Reshaping a nanobody against a FlgD Ig-like domain

A methionine stands out as the only helical residue in a site otherwise built from strands and loops. The site belongs to a FlgD Ig-like domain-containing protein from unclassified Elusimicrobiota, and the binder is a 112-residue nanobody. All structures and outcomes here are model predictions, untested by experiment.

Target sequence: MAALAILCAGTLRAEGNPVQYLPGMAASGGLPREIITDLTNYPNPFDSRKPGMEGQTLISYMLAKDAKVSVEVYGLLGHRVRSWEFTAGANGGRQGSNLITWDGTNDAGRKVSKGGYLAQIVIETPETTVTAVRKIGVIH

Starting nanobody: EVQLVESGGGLVQAGGSLRLSCVASGITFGMFAMAWYRQPPGNERDWVATILTDITYYADSVKGRFTVSRDNAKNTLYLQMNSLEPEDTATYYCWDMFGDIWGQGTLVTVSS

Predicted complex (target, then binder):
């Protein structure tokens, strides 16, 4: 519950920029030991009917270490529309930078309707499982 | 097809500087999502720096000493490395994140 409220507030505060971290916000615990940081997507919202790269959103995040990662996109009523799984050490689960593209299609390859979606990133390590979320807008 | 070629590595004394280059050929969508990784001898590949469009990110161990930049007209990614330490000794690789293509690397050796 608190994570969704924080994510929504953070998203709203970054209106002209998909991700904007303000000093003293929820990450004020200070230590850079979080397994995932800098989760964002661009463009947001995106127009999935545009050709080429303009019809895609680039989901990016940093991982502190190699980890197994699942990325799932849900409609706001809770239905899953798309998923990816990444092995530790490959793009999607690599220590450092990761970049995933979504062209606004569901698992059947069909364009989703315009509206709000929630990307859920689940990071599995031997010690713990961590979840991060990002609200993604699709326009037409 | 995309190819990446790193250059600029070599032997340098601690406290010195080097600039690495990564030249891309065949890149279709430009160099808007690029990263540097390094692999120290006998160790796993570690993230160094990333440039996404105009935003840059750095590993804590290099922040303030290394600068990533790019020249889109030349399809070239740079890594300026200052105040080098022996712990920076590694083979440095560039990575085209969108295309998921790696270069073959350039060796940097920092002696004390």
């Amino acid at each position: 519950m608190a994570a969704l409220a924080i994510l929504c507030a953070g998203t709203l505060r970054a209106e002209g920029n998909p991700v904007q971290y303000l000093p003293g916000m929820a990450a004020s615990g200070g230590l850079p030991r979080e397994i995932i940081t800098d989760l964002t997507n661009y463009p947001n919202p995106f127009d999935s009917r545009k050709p080429g790269m303009e019809g895609q959103t680039l989901i990016s995040y940093m991982l502190a270490k190699d980890a197994k990662v699942s990325v799932e996109v849900y409609g706001l009523l809770g239905h899953r529309v798309r998923s990816w799984e990444f092995t530790a050490g490959a793009n999607g689960g690599r220590q450092g930078s990761n970049l995933i593209t979504w062209d606004g299609t569901n698992d059947a390859g069909r364009k989703v309707s315009k509206g709000g979606y929630l990307a859920q990133i689940v990071i599995e390590t031997p010690e713990t499982t961590v979840t991060a979320v990002r609200k993604i807008g699709v326009i037409h | 097809e995309v190819q990446l070629v790193e250059s600029g590595g070599g032997l340098v004394q601690a406290g010195g500087s080097l600039r690495l280059s990564c030249v891309a050929s065949g890149i279709t969508f430009g160099m808007f999502a690029m990263a540097w990784y390094r692999q120290p001898p006998g160790n796993e590949r570690d993230w160094v720096a990333t440039i996404l469009t105009d935003i840059t990110y750095y590993a804590d161990s290099v922040k303030g000493r290394f600068t990533v930049s790019r020249d889109n007209a030349k399809n070239t990614l740079y890594l300026q490395m200052n105040s080098l330490e022996p712990e920076d000794t590694a083979t440095y690789y560039c990575w085209d994140m969108f295309g998921d293509i790696w270069g073959q690397g350039t060796l940097v050796t920092v002696s004390s």

Numbering is sequential along each chain, with no antibody scheme. Residues belong to the binder unless labelled as the target's. Each candidate is built on and compared with the template, the best design so far.

Candidate 1. The substitutions are p.Phe29Tyr/p.Phe32Tyr/p.Met97Ile. In CDR1, Phe29 grazes target Met53 and Phe32 rests against target Met53 and Leu58; in CDR3, Met97 lies along target Ser97, Asn98 and Leu99. This set is predicted to fall far short of the template. No reliable pose emerges, so the cause is uncertain, though branched isoleucine may fit poorly where flexible methionine follows the strand.

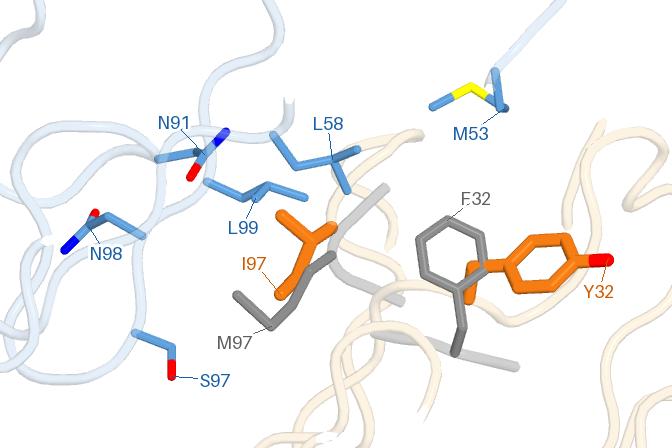
Close-up of p.Met97Ile/p.Phe32Tyr near target Met53, Leu58 and Leu99, with old side chains gray, new ones orange and target residues blue. The close-ups each come from a single predicted structure, whose polar contacts are dashed; the text follows the consensus of the predictions, so the two can differ.

Candidate 2. In p.Phe32Trp/p.Asp100Gln, Phe32 again gives way, along with CDR3's Asp100, which only brushes target Asn91 and Arg94. The pair leaves a much weaker predicted binder, with no dependable placement. Tryptophan may be too bulky beside target Met53 and Leu58, or the lost charge may matter.

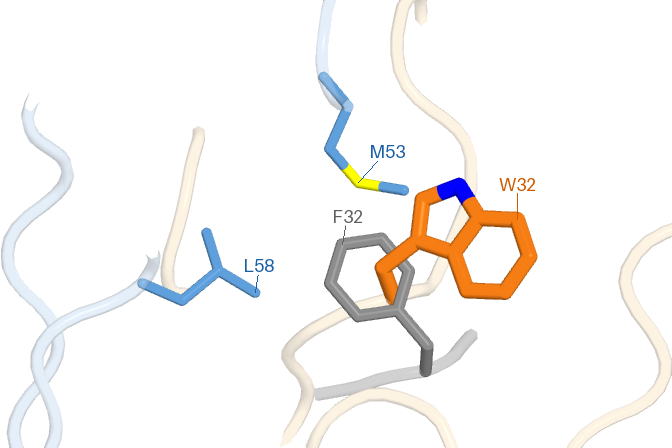
Position 32 with p.Phe32Trp, beside target Met53 and Leu58.

Candidate 3. Next is p.Phe32Tyr/p.Phe98Tyr/p.Gly99Arg. Phe32 touches target Met53 and Leu58, CDR3's Phe98 meets target Met53 and Thr101, and Gly99 has no lasting contact. The predicted verdict is an improved binder, which becomes the template. Tyr98 keeps its neighbours, adds target Leu58 and Leu99, and hydrogen-bonds to target Gln56. Tyr32 retains only target Met53, and Arg99 finds no partner, making Tyr98 the likeliest source of the gain.

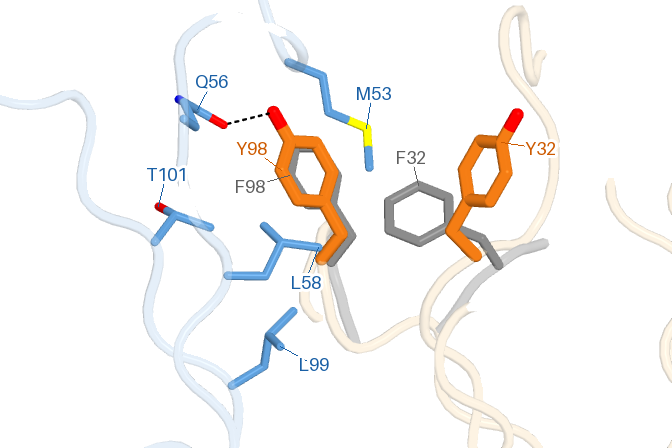
The p.Phe98Tyr/p.Phe32Tyr substitutions among target Met53, Gln56, Leu58, Leu99 and Thr101.

Candidate 4. In CDR2, p.Ile55Leu/p.Tyr57Asn replaces Ile55, which has no persistent contact, and Tyr57, which leans on target Asp38 and Met62. If the binder takes on this pair, its engagement will likely be enhanced, so both are carried forward. Leu55 stays uninvolved, while Asn57 hydrogen-bonds to target Asp38, plausibly suiting that acid better than a ring does. However, Trp47 loses its hydrogen bond to target Ser97, Thr50 leaves target Met62 and Thr53 leaves target Tyr42, so the contacts explain the gain only partly.

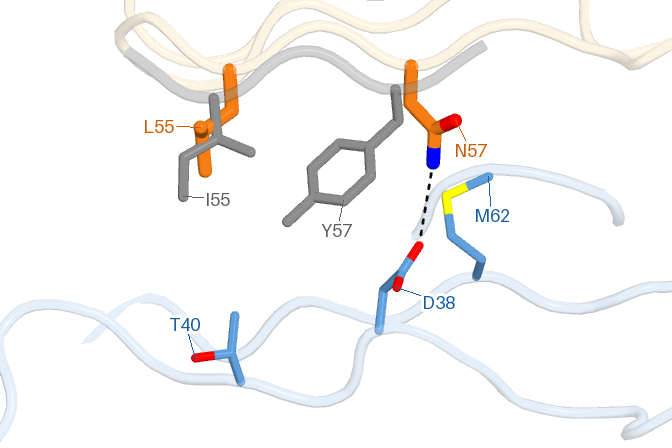
The p.Tyr57Asn/p.Ile55Leu pair with target Asp38, Thr40 and Met62.

Candidate 5. The set is p.Phe29His/p.Tyr32Ile/p.Leu52Phe. Phe29 and Tyr32 both sit against target Met53, while CDR2's Leu52 just reaches target Ser60 and Leu99. When these are applied, binding is expected to strengthen, and this becomes the template. Phe52 spreads across target Thr40, Tyr42, Leu58, Ser60 and Leu99; Ile32 meets target Tyr42 and Leu58; His29 keeps target Met53. Ala33 gains target Leu99, and Trp47 and Thr50 recover their lost contacts, although Asn57 loses its hydrogen bond. Fuller coverage of the largely hydrophobic strand face probably drives the gain.

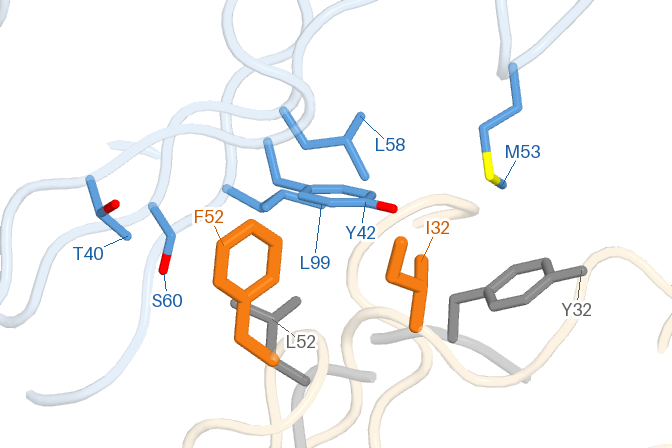
The p.Leu52Phe/p.Tyr32Ile substitutions with target Thr40, Tyr42, Met53, Leu58, Ser60 and Leu99.

Candidate 6. With p.Ala33Thr/p.Asn57Asp/p.Tyr98Arg, the residues replaced are CDR1's Ala33 against target Leu99, Asn57 against target Met62, and Tyr98, which bonds to target Gln56 amid target Met53, Leu58 and Thr101. The set is predicted to underperform the template by a wide margin. Thr33 keeps its contact, but Asp57 sits near target Asp38, Arg98 loses target Gln56 and Thr101, and Ile32 leaves target Tyr42. Charge repulsion and the missing hydrogen bond probably compound each other.

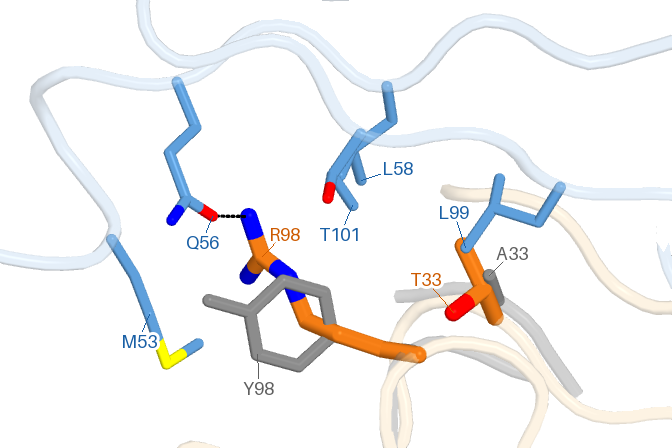
The p.Tyr98Arg/p.Ala33Thr substitutions with target Met53, Gln56, Leu58, Leu99 and Thr101.

Candidate 7. Here p.Ile32Phe/p.Ala33Tyr/p.Trp95Val alters Ile32 (against target Tyr42 and Leu58), Ala33 (target Leu99) and CDR3's Trp95 (target Asn91, Arg94 and Ser97). This leaves a far weaker predicted binder. The pose moves: Phe32 trades target Tyr42 for Met53, Tyr33 adds target Ser60, Val95 loses touch, and Thr50 and Phe52 shed contacts. Asp100 forms a salt bridge with target Arg94, but Arg45 also approaches that positive charge. Removing the broad tryptophan while enlarging position 33 probably unseats the binder.

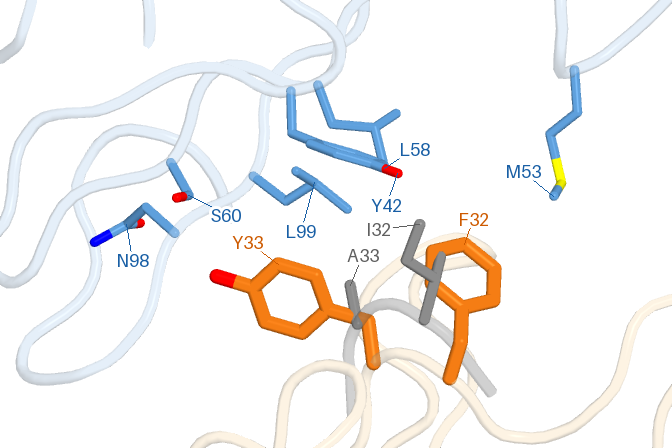
The p.Ile32Phe/p.Ala33Tyr substitutions with target Tyr42, Met53, Leu58, Ser60 and Leu99.

Candidate 8. The p.His29Asp/p.Met97Ile/p.Tyr98Leu variant changes His29 beside target Met53, Met97 along target Ser97 to Leu99, and Tyr98, the partner of target Gln56. The computed verdict is a severely impaired binder, with no trustworthy pose. Isoleucine at 97 has now accompanied this result twice, which raises suspicion without isolating it.

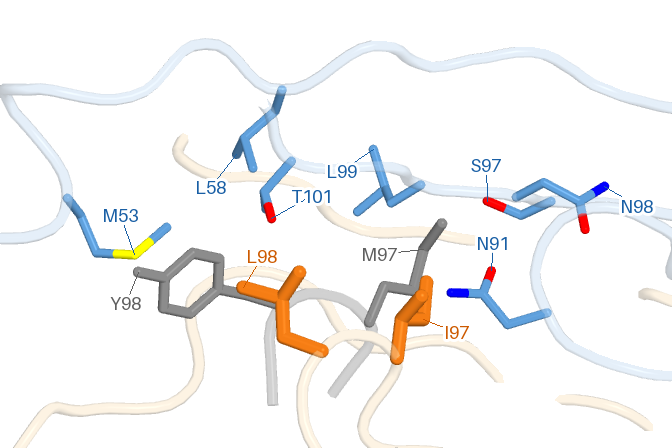
The p.Tyr98Leu/p.Met97Ile substitutions near target Met53, Leu58, Ser97, Leu99 and Thr101.

Candidate 9. In p.Thr50Asn/p.Leu55Ile/p.Met97Arg, CDR2's Thr50 touches target Met62 and hydrogen-bonds to target Ser97, Leu55 skims target Thr40, and Met97 follows target Ser97 to Leu99. With this set, engagement will likely be greatly impaired. Asn50 preserves the threonine's contacts, Ile55 makes none, and Ile32 loses target Leu58. Arg97 hydrogen-bonds to target Ser60 and the backbone of target Asn98, but burying its charge may cost more than those bonds return.

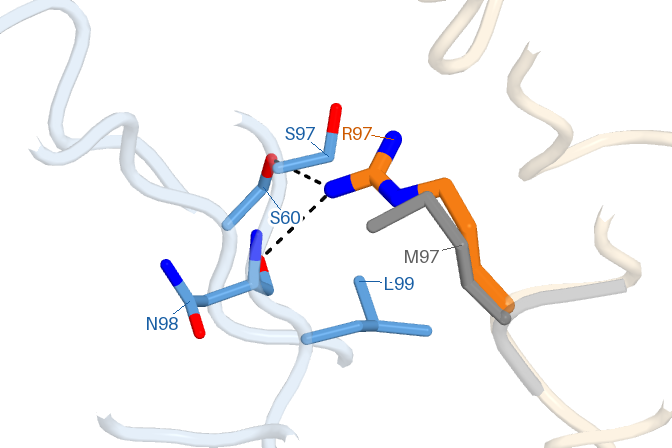
Position 97 with p.Met97Arg, beside target Ser60, Ser97, Asn98 and Leu99.

Candidate 10. The pair p.Phe52Trp/p.Tyr98Asn replaces the ring spanning target Thr40, Tyr42, Leu58, Ser60 and Leu99, and the ring that bonds to target Gln56. When it is applied, predicted binding weakens sharply, and the model cannot settle on a pose. Tryptophan may overfill the first patch, while asparagine probably covers too little of the second.

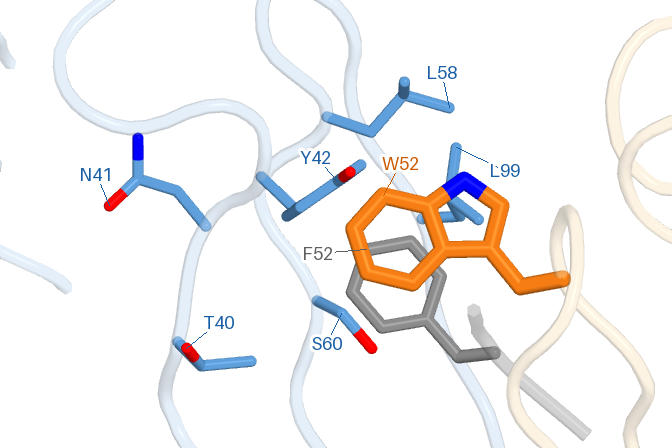
Position 52 with p.Phe52Trp, among target Thr40, Tyr42, Leu58, Ser60 and Leu99.

Candidate 11. In p.Asn57Asp/p.Tyr98Phe, the amide beside target Met62 becomes an acid, and the hydroxyl facing target Gln56 is removed. The pair is predicted to underperform the template. Phe98 still touches target Met53, Leu58 and Thr101 but cannot make the hydrogen bond. Asp57 again lies near target Asp38, and Thr50 loses target Met62. Both repulsion and the lost bond may contribute.

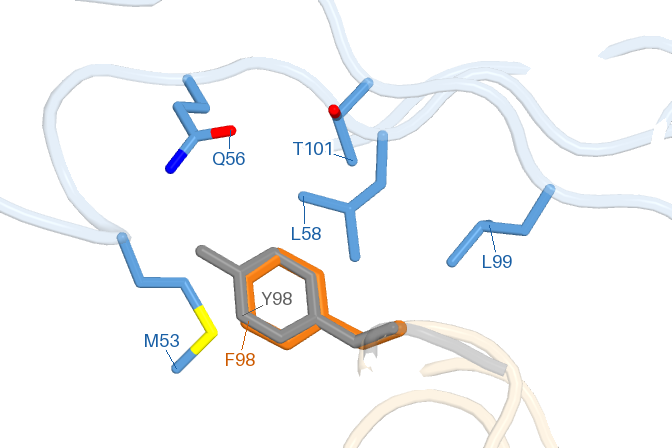
Position 98 with p.Tyr98Phe, beside target Met53, Gln56, Leu58 and Thr101.

Candidate 12. The substitutions p.Thr53Gly/p.Tyr98Ile remove CDR2's Thr53 from target Tyr42 and Tyr98 from its place by target Gln56 and Thr101. They leave a weaker predicted binder. Gly53 has no stable contact, Ile98 reaches only target Met53, Leu58 and Leu99, and Ile32 loses target Leu58. The smaller side chains seem to leave the site underfilled.

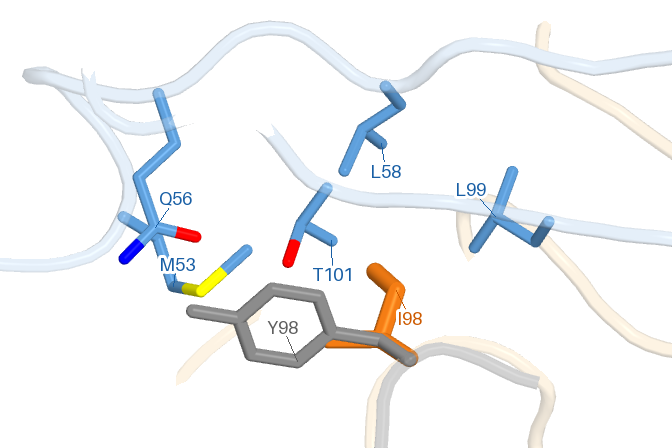
Position 98 with p.Tyr98Ile, near target Met53, Gln56, Leu58, Leu99 and Thr101.

Candidate 13. The p.Leu55Phe/p.Tyr98Phe variant changes Leu55, lightly touching target Thr40, and Tyr98, bonded to target Gln56. The modelled verdict is an impaired binder. Phe55 finds no partner, and Phe98 keeps the packing without the bond. Asn57 regains its hydrogen bond to target Asp38, but it and Thr50 leave target Met62. With no acid introduced here, the case for the tyrosine hydroxyl grows.

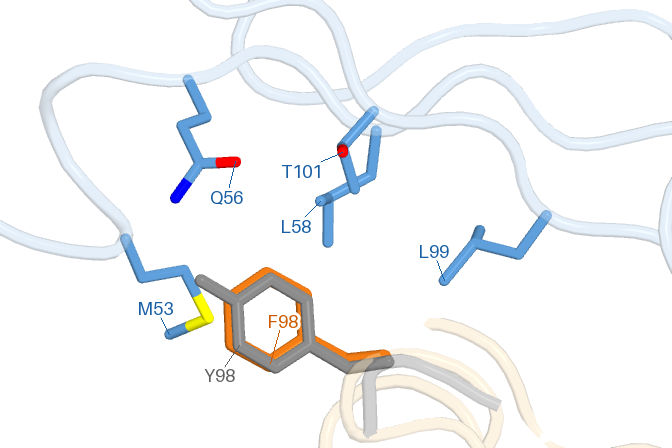
The p.Tyr98Phe substitution among target Met53, Gln56, Leu58, Leu99 and Thr101.

Candidate 14. In p.Ile32Asp/p.Asn57Arg/p.Tyr98Phe, the outgoing residues touch target Tyr42 and Leu58, target Met62, and the patch around target Gln56, respectively. If the binder takes these on, its engagement will likely be reduced. Arg57 keeps target Met62 and forms a salt bridge with target Asp38. However, Asp32 disengages, Ala33 loses target Leu99, and Phe98 again lacks the hydrogen bond. These losses apparently outweigh any benefit from the charge pair.

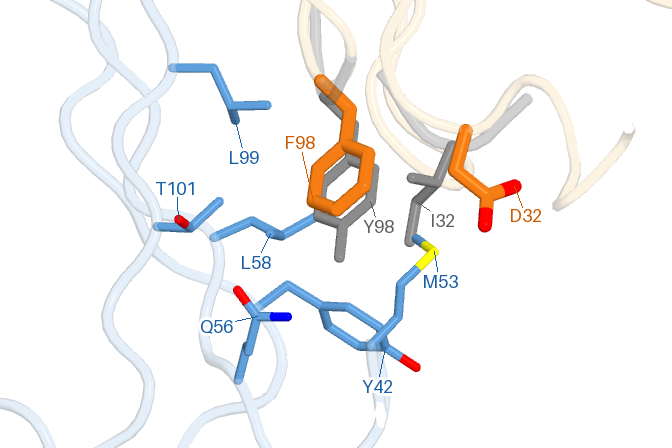
The p.Tyr98Phe/p.Ile32Asp substitutions with target Tyr42, Met53, Gln56 and Leu58.

Candidate 15. The pair p.Ala33Met/p.Thr50His enlarges Ala33, against target Leu99, and Thr50, against target Met62 and Ser97. When it is applied, binding is expected to weaken greatly. No convincing pose results; these close-fitting positions may lack room for larger side chains.

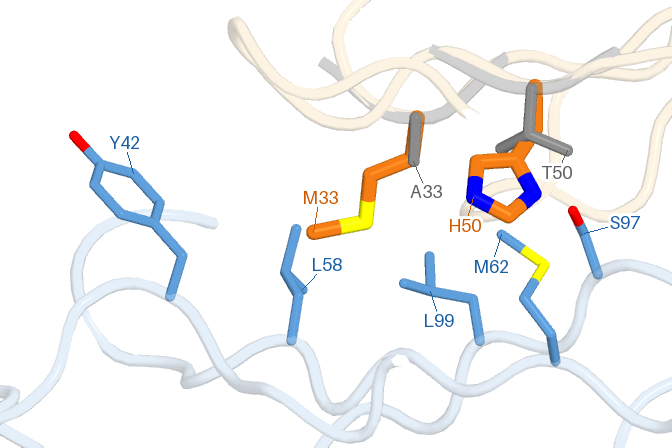
The p.Thr50His/p.Ala33Met variant laid onto the template's pose, with target Met62, Ser97 and Leu99.

Candidate 16. With p.Thr50Phe/p.Asn57Phe, rings replace two neighbours of target Met62, including the threonine that bonds to target Ser97. The pair is predicted to trail the template badly, and its placement is unresolved. Position 57 accommodated tyrosine earlier, so crowding and a lost hydrogen bond at 50 are the likelier causes.

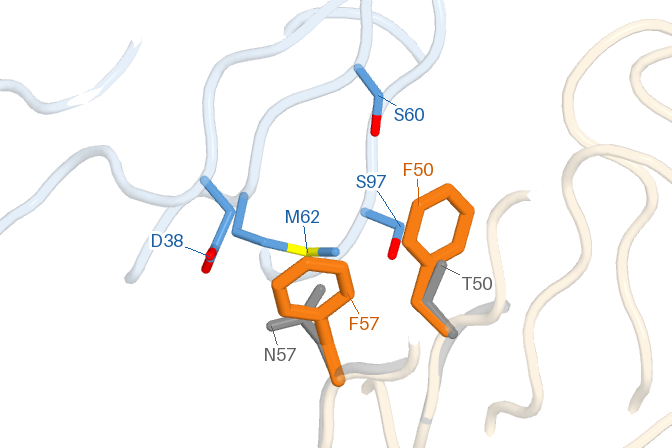
The p.Thr50Phe/p.Asn57Phe variant laid onto the template's pose, with target Asp38, Ser60, Met62 and Ser97.

Candidate 17. In p.Phe52Leu/p.Tyr98Leu, leucines replace the ring covering the strand face around target Leu58 and the ring reaching target Gln56. This leaves a much weaker predicted binder. Leu52 keeps only target Leu99, and Leu98 touches only target Met53 and Leu99. Ile32 and Ala33 lose their contacts too, although Asn57 bonds to target Asp38. Hydrophobicity without the rings' reach seems insufficient.

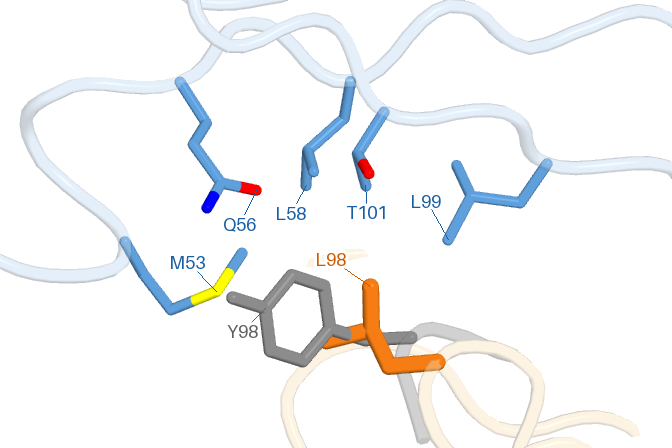
Position 98 with p.Tyr98Leu, near target Met53, Gln56, Leu58, Leu99 and Thr101.

The best design is candidate 5, carrying p.Phe29His/p.Phe32Ile/p.Leu52Phe/p.Ile55Leu/p.Tyr57Asn/p.Phe98Tyr/p.Gly99Arg. It is predicted to bind far better than the starting nanobody, with a confidently modelled interface.

Final sequence: EVQLVESGGGLVQAGGSLRLSCVASGITHGMIAMAWYRQPPGNERDWVATIFTDLTNYADSVKGRFTVSRDNAKNTLYLQMNSLEPEDTATYYCWDMYRDIWGQGTLVTVSS

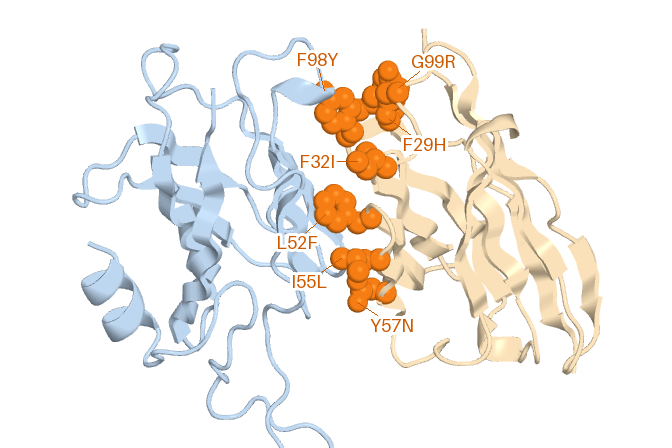
The whole final complex, with the target pale blue, the binder pale orange and side chains that differ from the start as orange spheres.

The predictions favor two aromatic anchors: Phe52 across the strand face around target Tyr42, Leu58 and Leu99, and Tyr98 against target Met53 with a hydrogen bond to target Gln56. Around them, they favor hydrophobic Ile32, small Ala33, compact polar Thr50 and flexible, uncharged Met97, with His29 beside target Met53 and Thr53 beside target Tyr42. Trp95 and the framework's Tyr37, Trp47 and Trp102 hold the region from target Arg94 to Ser97, with Tyr37 and Trp47 supplying hydrogen bonds.

Because substitutions always come in groups, the cautions are inferences. The predictions disfavor an acid at 57 near target Asp38, charge at 32 or 97, isoleucine at 97, bulk at 33 or 50, shrinking Trp95, resizing Phe52, and giving up the ring or hydroxyl of Tyr98.